Researcher: The target is a Flavobacterium acetyltransferase (GNAT) family protein, or one domain of it: MSIFKYFKMKTIHMYVYHRDTPYVVDLPEPEYAYHIEHNKKGQTTYRIEKEGCTIHESTVYKRLHFLGIINKQGPTIGNCFTHNDYRGHGIYPAMLNLITNKLLVEEQVPEVFVIVDVHNTPSIKGIEKAGFTLYATVKTKRFLFFYLNQEVHYGA

The starting design is an 82-residue minibinder: SWQDYLNQIEALKENKEELKDIKKEIEKTKAEPGSRPHILLKPLLATVQWLIDVAENDKIETTDKQIIGAGIRIYIIFAALA

Here is the predicted structure of the unmutated complex.
């Protein structure tokens, strides 16, 4: 039966990074102009386009139920994309820094989160360059939208 | 183990479109009257529908424990169907 595609468990192993202080790193602003788009789910997407091509995209989620695993709530930057031809130009950490400063200063949120797979080394490097520090490591199994067998380690 | 954790109502709201997709797949599934799949698909659909109702109607009083319980019921029914 086709309904069995939903009868799967997926292992989730994530670092949760956070930042609570604006202007902790001295990074140049992104080289390219960005645009801000709001969707009907209350999410905000920062997008850089050049000659009709999306070269970078990052989305701010105001709330994320995954943070409930670590008893946190707050804006999370995710769904991040940088075009292959533009990687290595510092776009990702510069955009993380810009968005985070805006959230901390203009919206006065107490902290900002970034969640990343523990094997995603390029993204981890960018997150750390943007002044984020490791808050927690979460290992769990996801069934549908439920998180089971949660193992949480706080700190580095 | 099915641990009690915060933000289950937020999880429902973030995933209500997936729940509706699951509902559609259940409704499309044909089973012979009296068969085990026919018997089990009805409570499966009812449980999925309840989660959708909770996600869409703030007046339905619910706890994180009740939502986790629905998830357990769905898992058990899938295991019985497998």
């Amino acid at each position: 039966m086709s309904i069995f595609k939903y009868f799967k468990m997926k292992t989730i192993h994530m670092y949760v990074y956070h930042r609570d202080t604006p202007y902790v790193v001295d990074l140049p602003e992104p080289e390219y102009a960005y645009h801000i788009e709001h969707n009907k789910k209350g999410q905000t997407t920062y997008r850089i386009e050049k000659e009709g091509c999306t070269i970078h995209e990052s989305t701010v989620y105001k709330r994320l139920h995954f943070l409930g695993i670590i008893n946190k709530q707050g804006p999370t930057i995710g769904n991040c994309f940088t075009h292959n031809d533009y990687r290595g130009h510092g776009i990702y950490p510069a955009m993380l820094n810009l968005i985070t400063n805006k959230l901390l200063v203009e919206e006065q949120v107490p902290e900002v989160f970034v969640i990343v797979d523990v094997h995603n080394t390029p993204s981890i490097k960018g997150i750390e360059k943007a002044g984020f520090t490791l808050y927690a490591t979460v290992k769990t199994k996801r069934f549908l939208f439920f998180y089971l067998n949660q193992e949480v380690h706080y700190g580095a | 183990s099915w641990q009690d954790y915060l933000n289950q109502i937020e999880a429902l709201k973030e995933n209500k479109e997936e729940l509706k997709d699951i509902k559609k797949e259940i409704e499309k599934t044909k089973a012979e009257p009296g068969s085990r799949p026919h018997i089990l698909l009805k409570p499966l659909l009812a449980t999925v529908q309840w989660l959708i109702d909770v996600a869409e109607n703030d007046k339905i009083e619910t706890t994180d424990k009740q939502i986790i319980g629905a998830g357990i019921r769905i898992y058990i029914i899938f295991a019985a169907l497998a």

What is the site like?

Modeller: It is largely aromatic, with the target's F4, Y6 and F7 on one stretch and F143, F145 and F146 on another, bordered by polar R63, H65 and R142. All structures and effects on binding here are computed predictions, not measurements.

Researcher: I'll name replacements by binder position. What does L81N do? This third-helix leucine rests on target F4.

Modeller: It is predicted to weaken binding. No reliable pose emerges, but polar asparagine probably makes a poor partner for a phenyl ring.

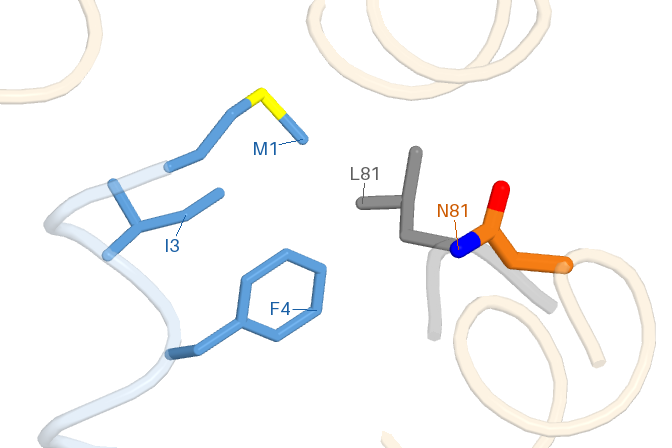
L81N overlaid on the earlier pose near target M1, I3 and F4, with the old side chain gray, the new orange and target residues blue. These views use one predicted model apiece and draw its polar contacts as dashes; the description keeps to bonds found in a majority of the models.

Researcher: And W2M+F78I? Loop residue W2 touches target F143, F146 and L148, while third-helix F78 meets target I3, F4 and F7.

Modeller: The pair ranks far higher and becomes the running best. I78 keeps target F4 and F7, while M2 finds no stable partner. The smaller isoleucine may fit better against those rings, though this trial alone cannot assign credit.

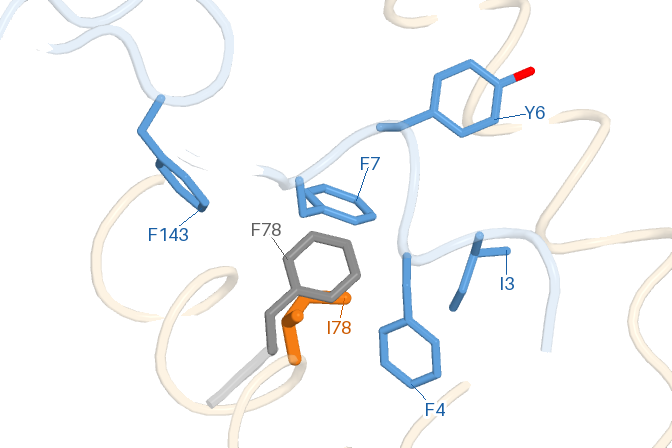
F78I beside target I3, F4, Y6, F7 and F143.

Researcher: What about N7A+I78M? Loop residue N7 only grazes target H65, and I78 lies against target F4 and F7.

Modeller: Together they are predicted to be strongly deleterious. A7 still grazes its partner and M78 adds target I3, so the contacts don't explain the drop.

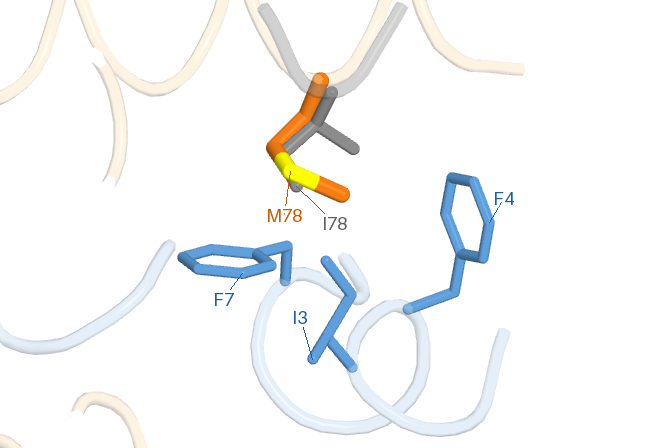
I78M with target I3, F4 and F7.

Researcher: L12A changes a first-helix leucine that leans on target F145. How does it fare?

Modeller: It ranks far lower, with no dependable pose. Alanine is probably too short to cover that ring.

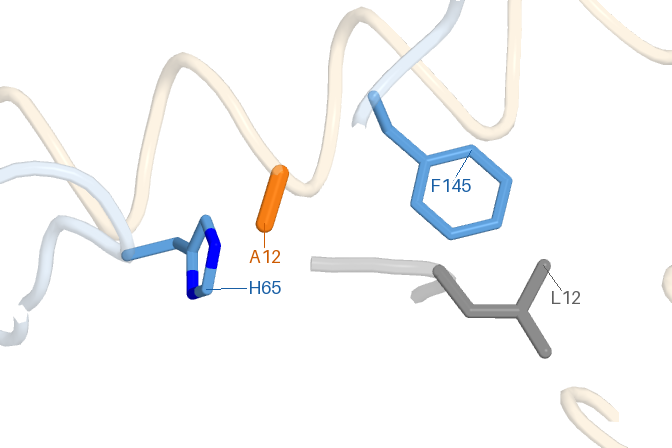
L12A overlaid on the earlier pose near target H65 and F145.

Researcher: And M2W, where the methionine has no lasting target contact?

Modeller: It is predicted to strengthen binding and is carried forward. W2 again meets target F143, F146 and L148, a hydrophobic patch that likely suits its broad ring, and binder S1 regains a backbone hydrogen bond to target N149. The running best now differs from the start only by F78I, which isolates that replacement as beneficial.

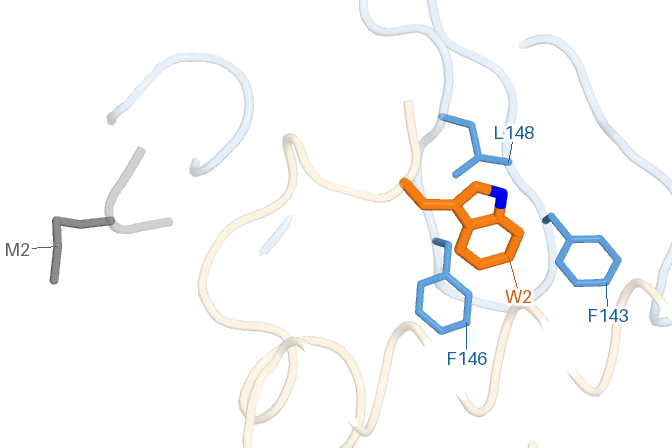
M2W near target F143, F146 and L148, with the old binder overlaid on the new pose.

Researcher: What of S1H+I74F? S1 makes that backbone bond, and third-helix I74 contacts target F7, F143 and L144.

Modeller: Predicted binding weakens sharply, and the binder cannot be placed with confidence. Phenylalanine may crowd its aromatic neighbours, but either replacement could be responsible.

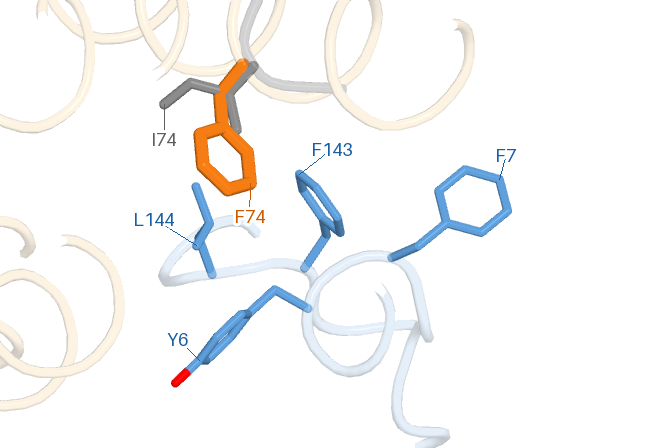
I74F among target Y6, F7, F143 and L144.

Researcher: Take E14Y+E25N, in the first helix. E14 touches target L64 and H65, hydrogen-bonding to the latter's backbone. E25 hydrogen-bonds to target S2 and touches I3 and Y6.

Modeller: This ranks far below the running best. Y14 merely rests on target H65, N25 bonds to target Y6 instead, and binder L51 leaves target F145. Losing the glutamates' hydrogen bonds is a plausible cause.

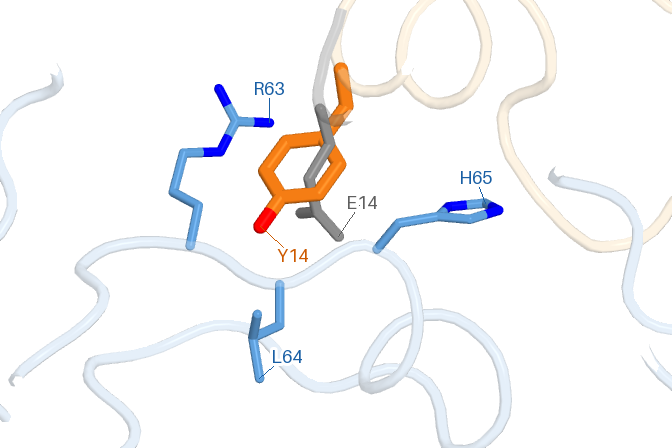
E14Y beside target R63, L64 and H65.

Researcher: How about N15M? This first-helix asparagine hydrogen-bonds to target R142 and touches F145.

Modeller: It is predicted to be highly deleterious. M15 lies against target L144 and F145 without the hydrogen bond, and several contacts elsewhere change. Hydrophobic contact apparently cannot substitute for the polar link.

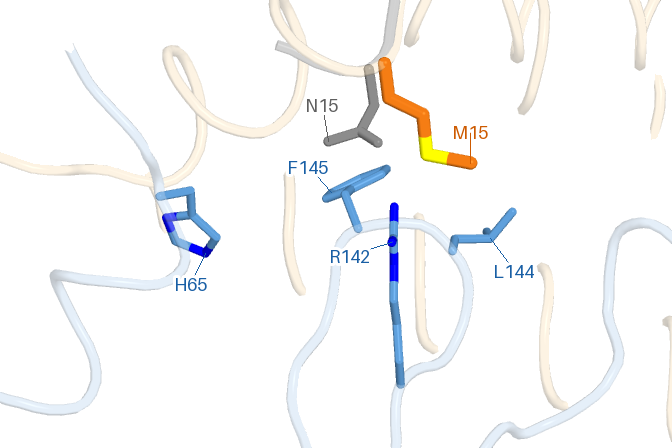
N15M with target H65, R142, L144 and F145.

Researcher: And E18M, a turn further along, where glutamate forms a salt bridge with target R142?

Modeller: It is predicted to be neutral, so E18 stays. M18 contacts target L144 and F145, perhaps offsetting the lost bridge.

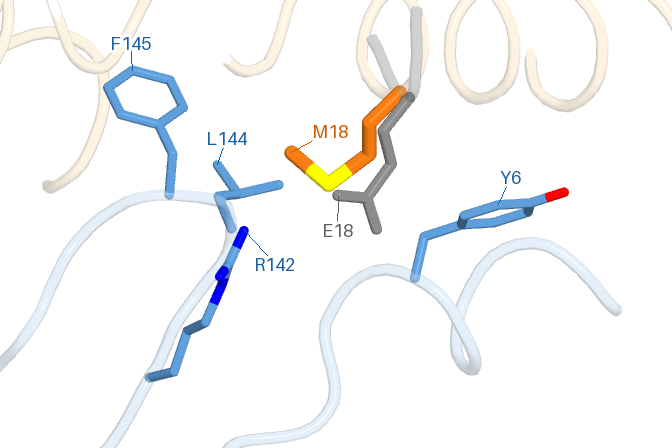
E18M near target Y6, R142, L144 and F145.

Researcher: What does A11H+E14Y do? First-helix A11 sits against target H65 and F145, and E14 engages target L64 and H65.

Modeller: It ranks much lower and yields no trustworthy pose. Histidine may be too bulky here, and tyrosine lacks glutamate's carboxylate. Both trials containing E14Y fare badly, but neither isolates it.

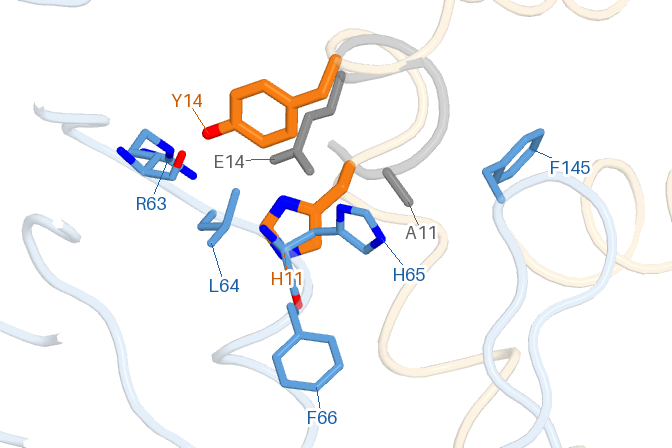
A11H+E14Y overlaid on the earlier pose near target R63, L64, H65, F66 and F145.

Researcher: And E10Y+I78L? First-helix E10 forms a salt bridge with target R63 and touches H65, while I78 meets target F4 and F7.

Modeller: The pair is predicted to weaken binding greatly. The pose shifts: Y10 touches target R63 without the bridge, L78 meets target I3, F7 and F143, and binder W2 leaves target F143 and F146. The lost charge or leucine's different branching could be behind this.

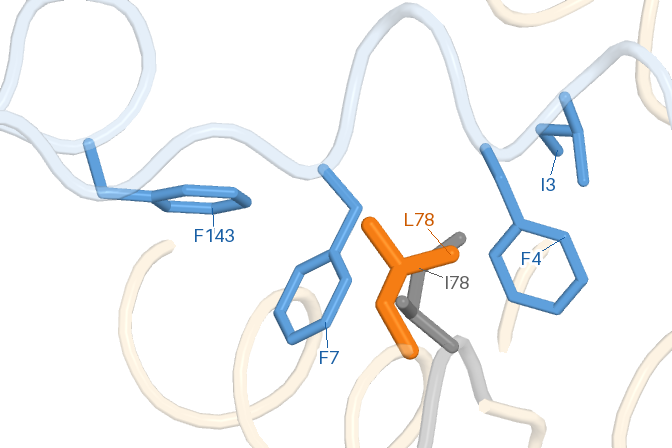
I78L among target I3, F4, F7 and F143.

Researcher: What about I74L alone, at the isoleucine touching target F7, F143 and L144?

Modeller: It ranks lower. L74 keeps both rings but loses target L144, and contacts elsewhere rearrange. Since the two side chains are the same size, shape probably matters here.

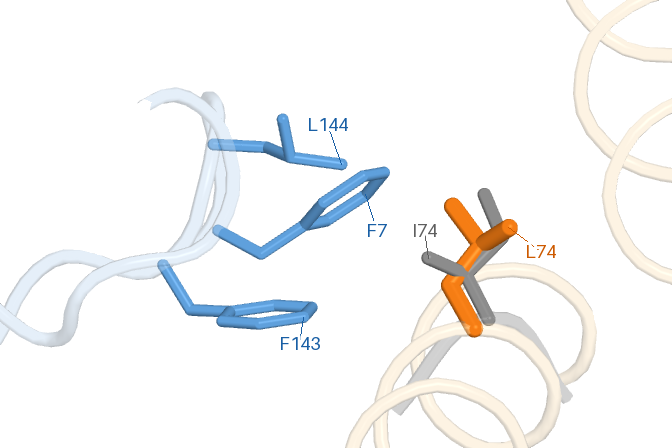
I74L with target F7, F143 and L144.

Researcher: And A11Q, at the alanine against target H65 and F145?

Modeller: The prediction is strongly deleterious. Q11 keeps both contacts and adds hydrogen bonds to target H65 and the F145 backbone, yet binder S1, Y5 and Q8 lose target N149, Q150 and F146, respectively. A longer side chain may push the neighbouring segment away.

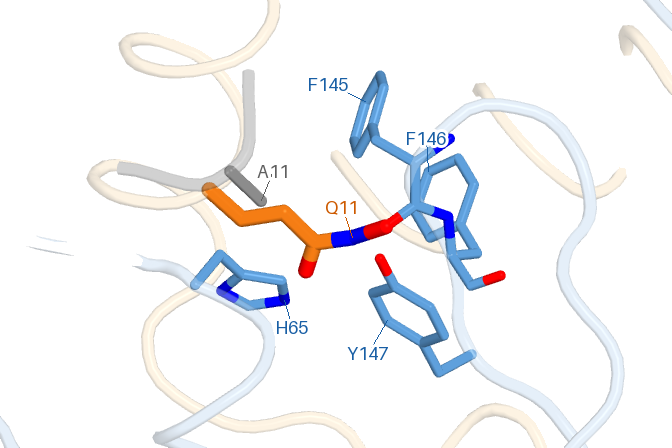
A11Q beside target H65, F145, F146 and Y147.

Researcher: How does Q8M+E10W fare? First-helix Q8 touches target F146, and E10 pairs with target R63 and touches H65.

Modeller: It is predicted to weaken binding. M8 keeps target F146, and W10 rests on target R63 without a salt bridge. Binder S1 and W2 lose target N149 and F143, respectively. Charge at position 10 may matter, though it is never changed alone.

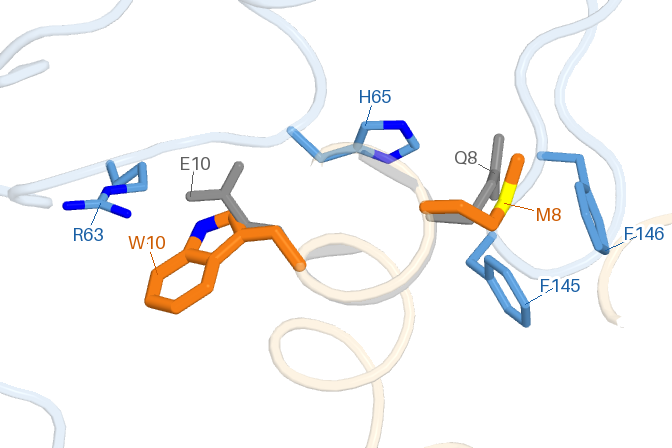
Q8M+E10W near target R63, H65, F145 and F146.

Researcher: What of P37Y+L81Y? Second-helix P37 touches target M1, and L81 touches target M1 and F4.

Modeller: That ranks far lower, and its pose is uncertain. The bulky rings may not fit around the target's N-terminus, or removing proline may alter the binder's shape.

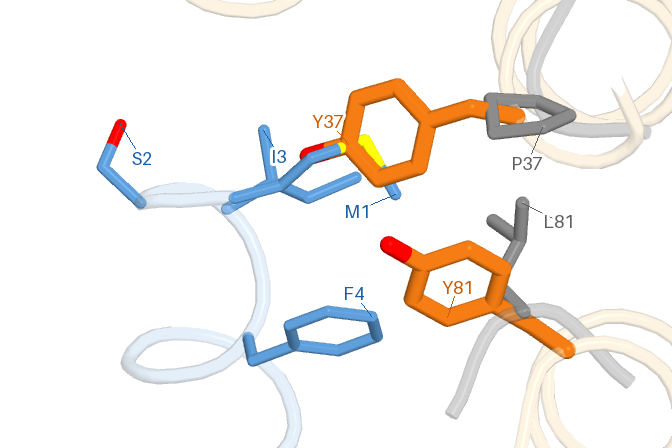
P37Y+L81Y overlaid on the earlier pose near target M1, S2, I3 and F4.

Researcher: And Y5Q+L6K, in the opening loop? Y5 hydrogen-bonds to target H65 and also touches I69, Y147 and Q150, while L6 has no consistent partner.

Modeller: The pair is predicted to be beneficial and becomes the running best. Q5 touches target F146 and Y147, hydrogen-bonding to the latter's backbone, and K6 hydrogen-bonds to target N71. Flexible polar side chains seem to suit this edge, though their contributions cannot be separated.

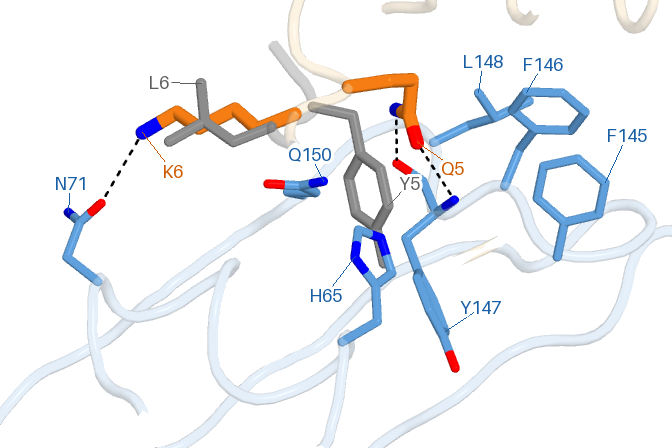
Y5Q+L6K with target H65, N71, F146, Y147 and Q150.

Researcher: Which design is best overall?

Modeller: The one carrying Y5Q+L6K+F78I, which ranks far higher than the start and has a confidently predicted interface: SWQDQKNQIEALKENKEELKDIKKEIEKTKAEPGSRPHILLKPLLATVQWLIDVAENDKIETTDKQIIGAGIRIYIIIAALA

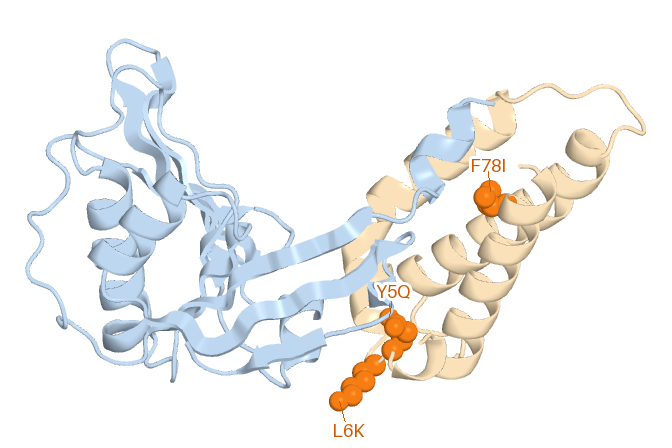
The final complex, with the target pale blue, the binder pale orange and side chains that differ from the start as orange spheres.

Researcher: So what does this target want from a binder?

Modeller: The predictions favor closely fitted hydrophobic side chains over the target's aromatic residues. That means tryptophan at binder position 2 for target F143, F146 and L148, leucine at 12 for F145, and leucine at 81 for F4. Isoleucine suits both 74 and 78, beside target F7.

Around these, they favor a small alanine at 11 and polar partners for the rim, most clearly asparagine at 15 for target R142. On evidence from paired replacements only, they also favor glutamine at 5, lysine at 6 and glutamates at 10, 14 and 25. Position 18 accepts glutamate or methionine.

They argue against enlarging position 11, shortening 12, making 15 hydrophobic or 81 polar, and placing leucine at 74 or phenylalanine at 78. Extra local contacts are no guarantee of stronger predicted binding when contacts elsewhere are lost.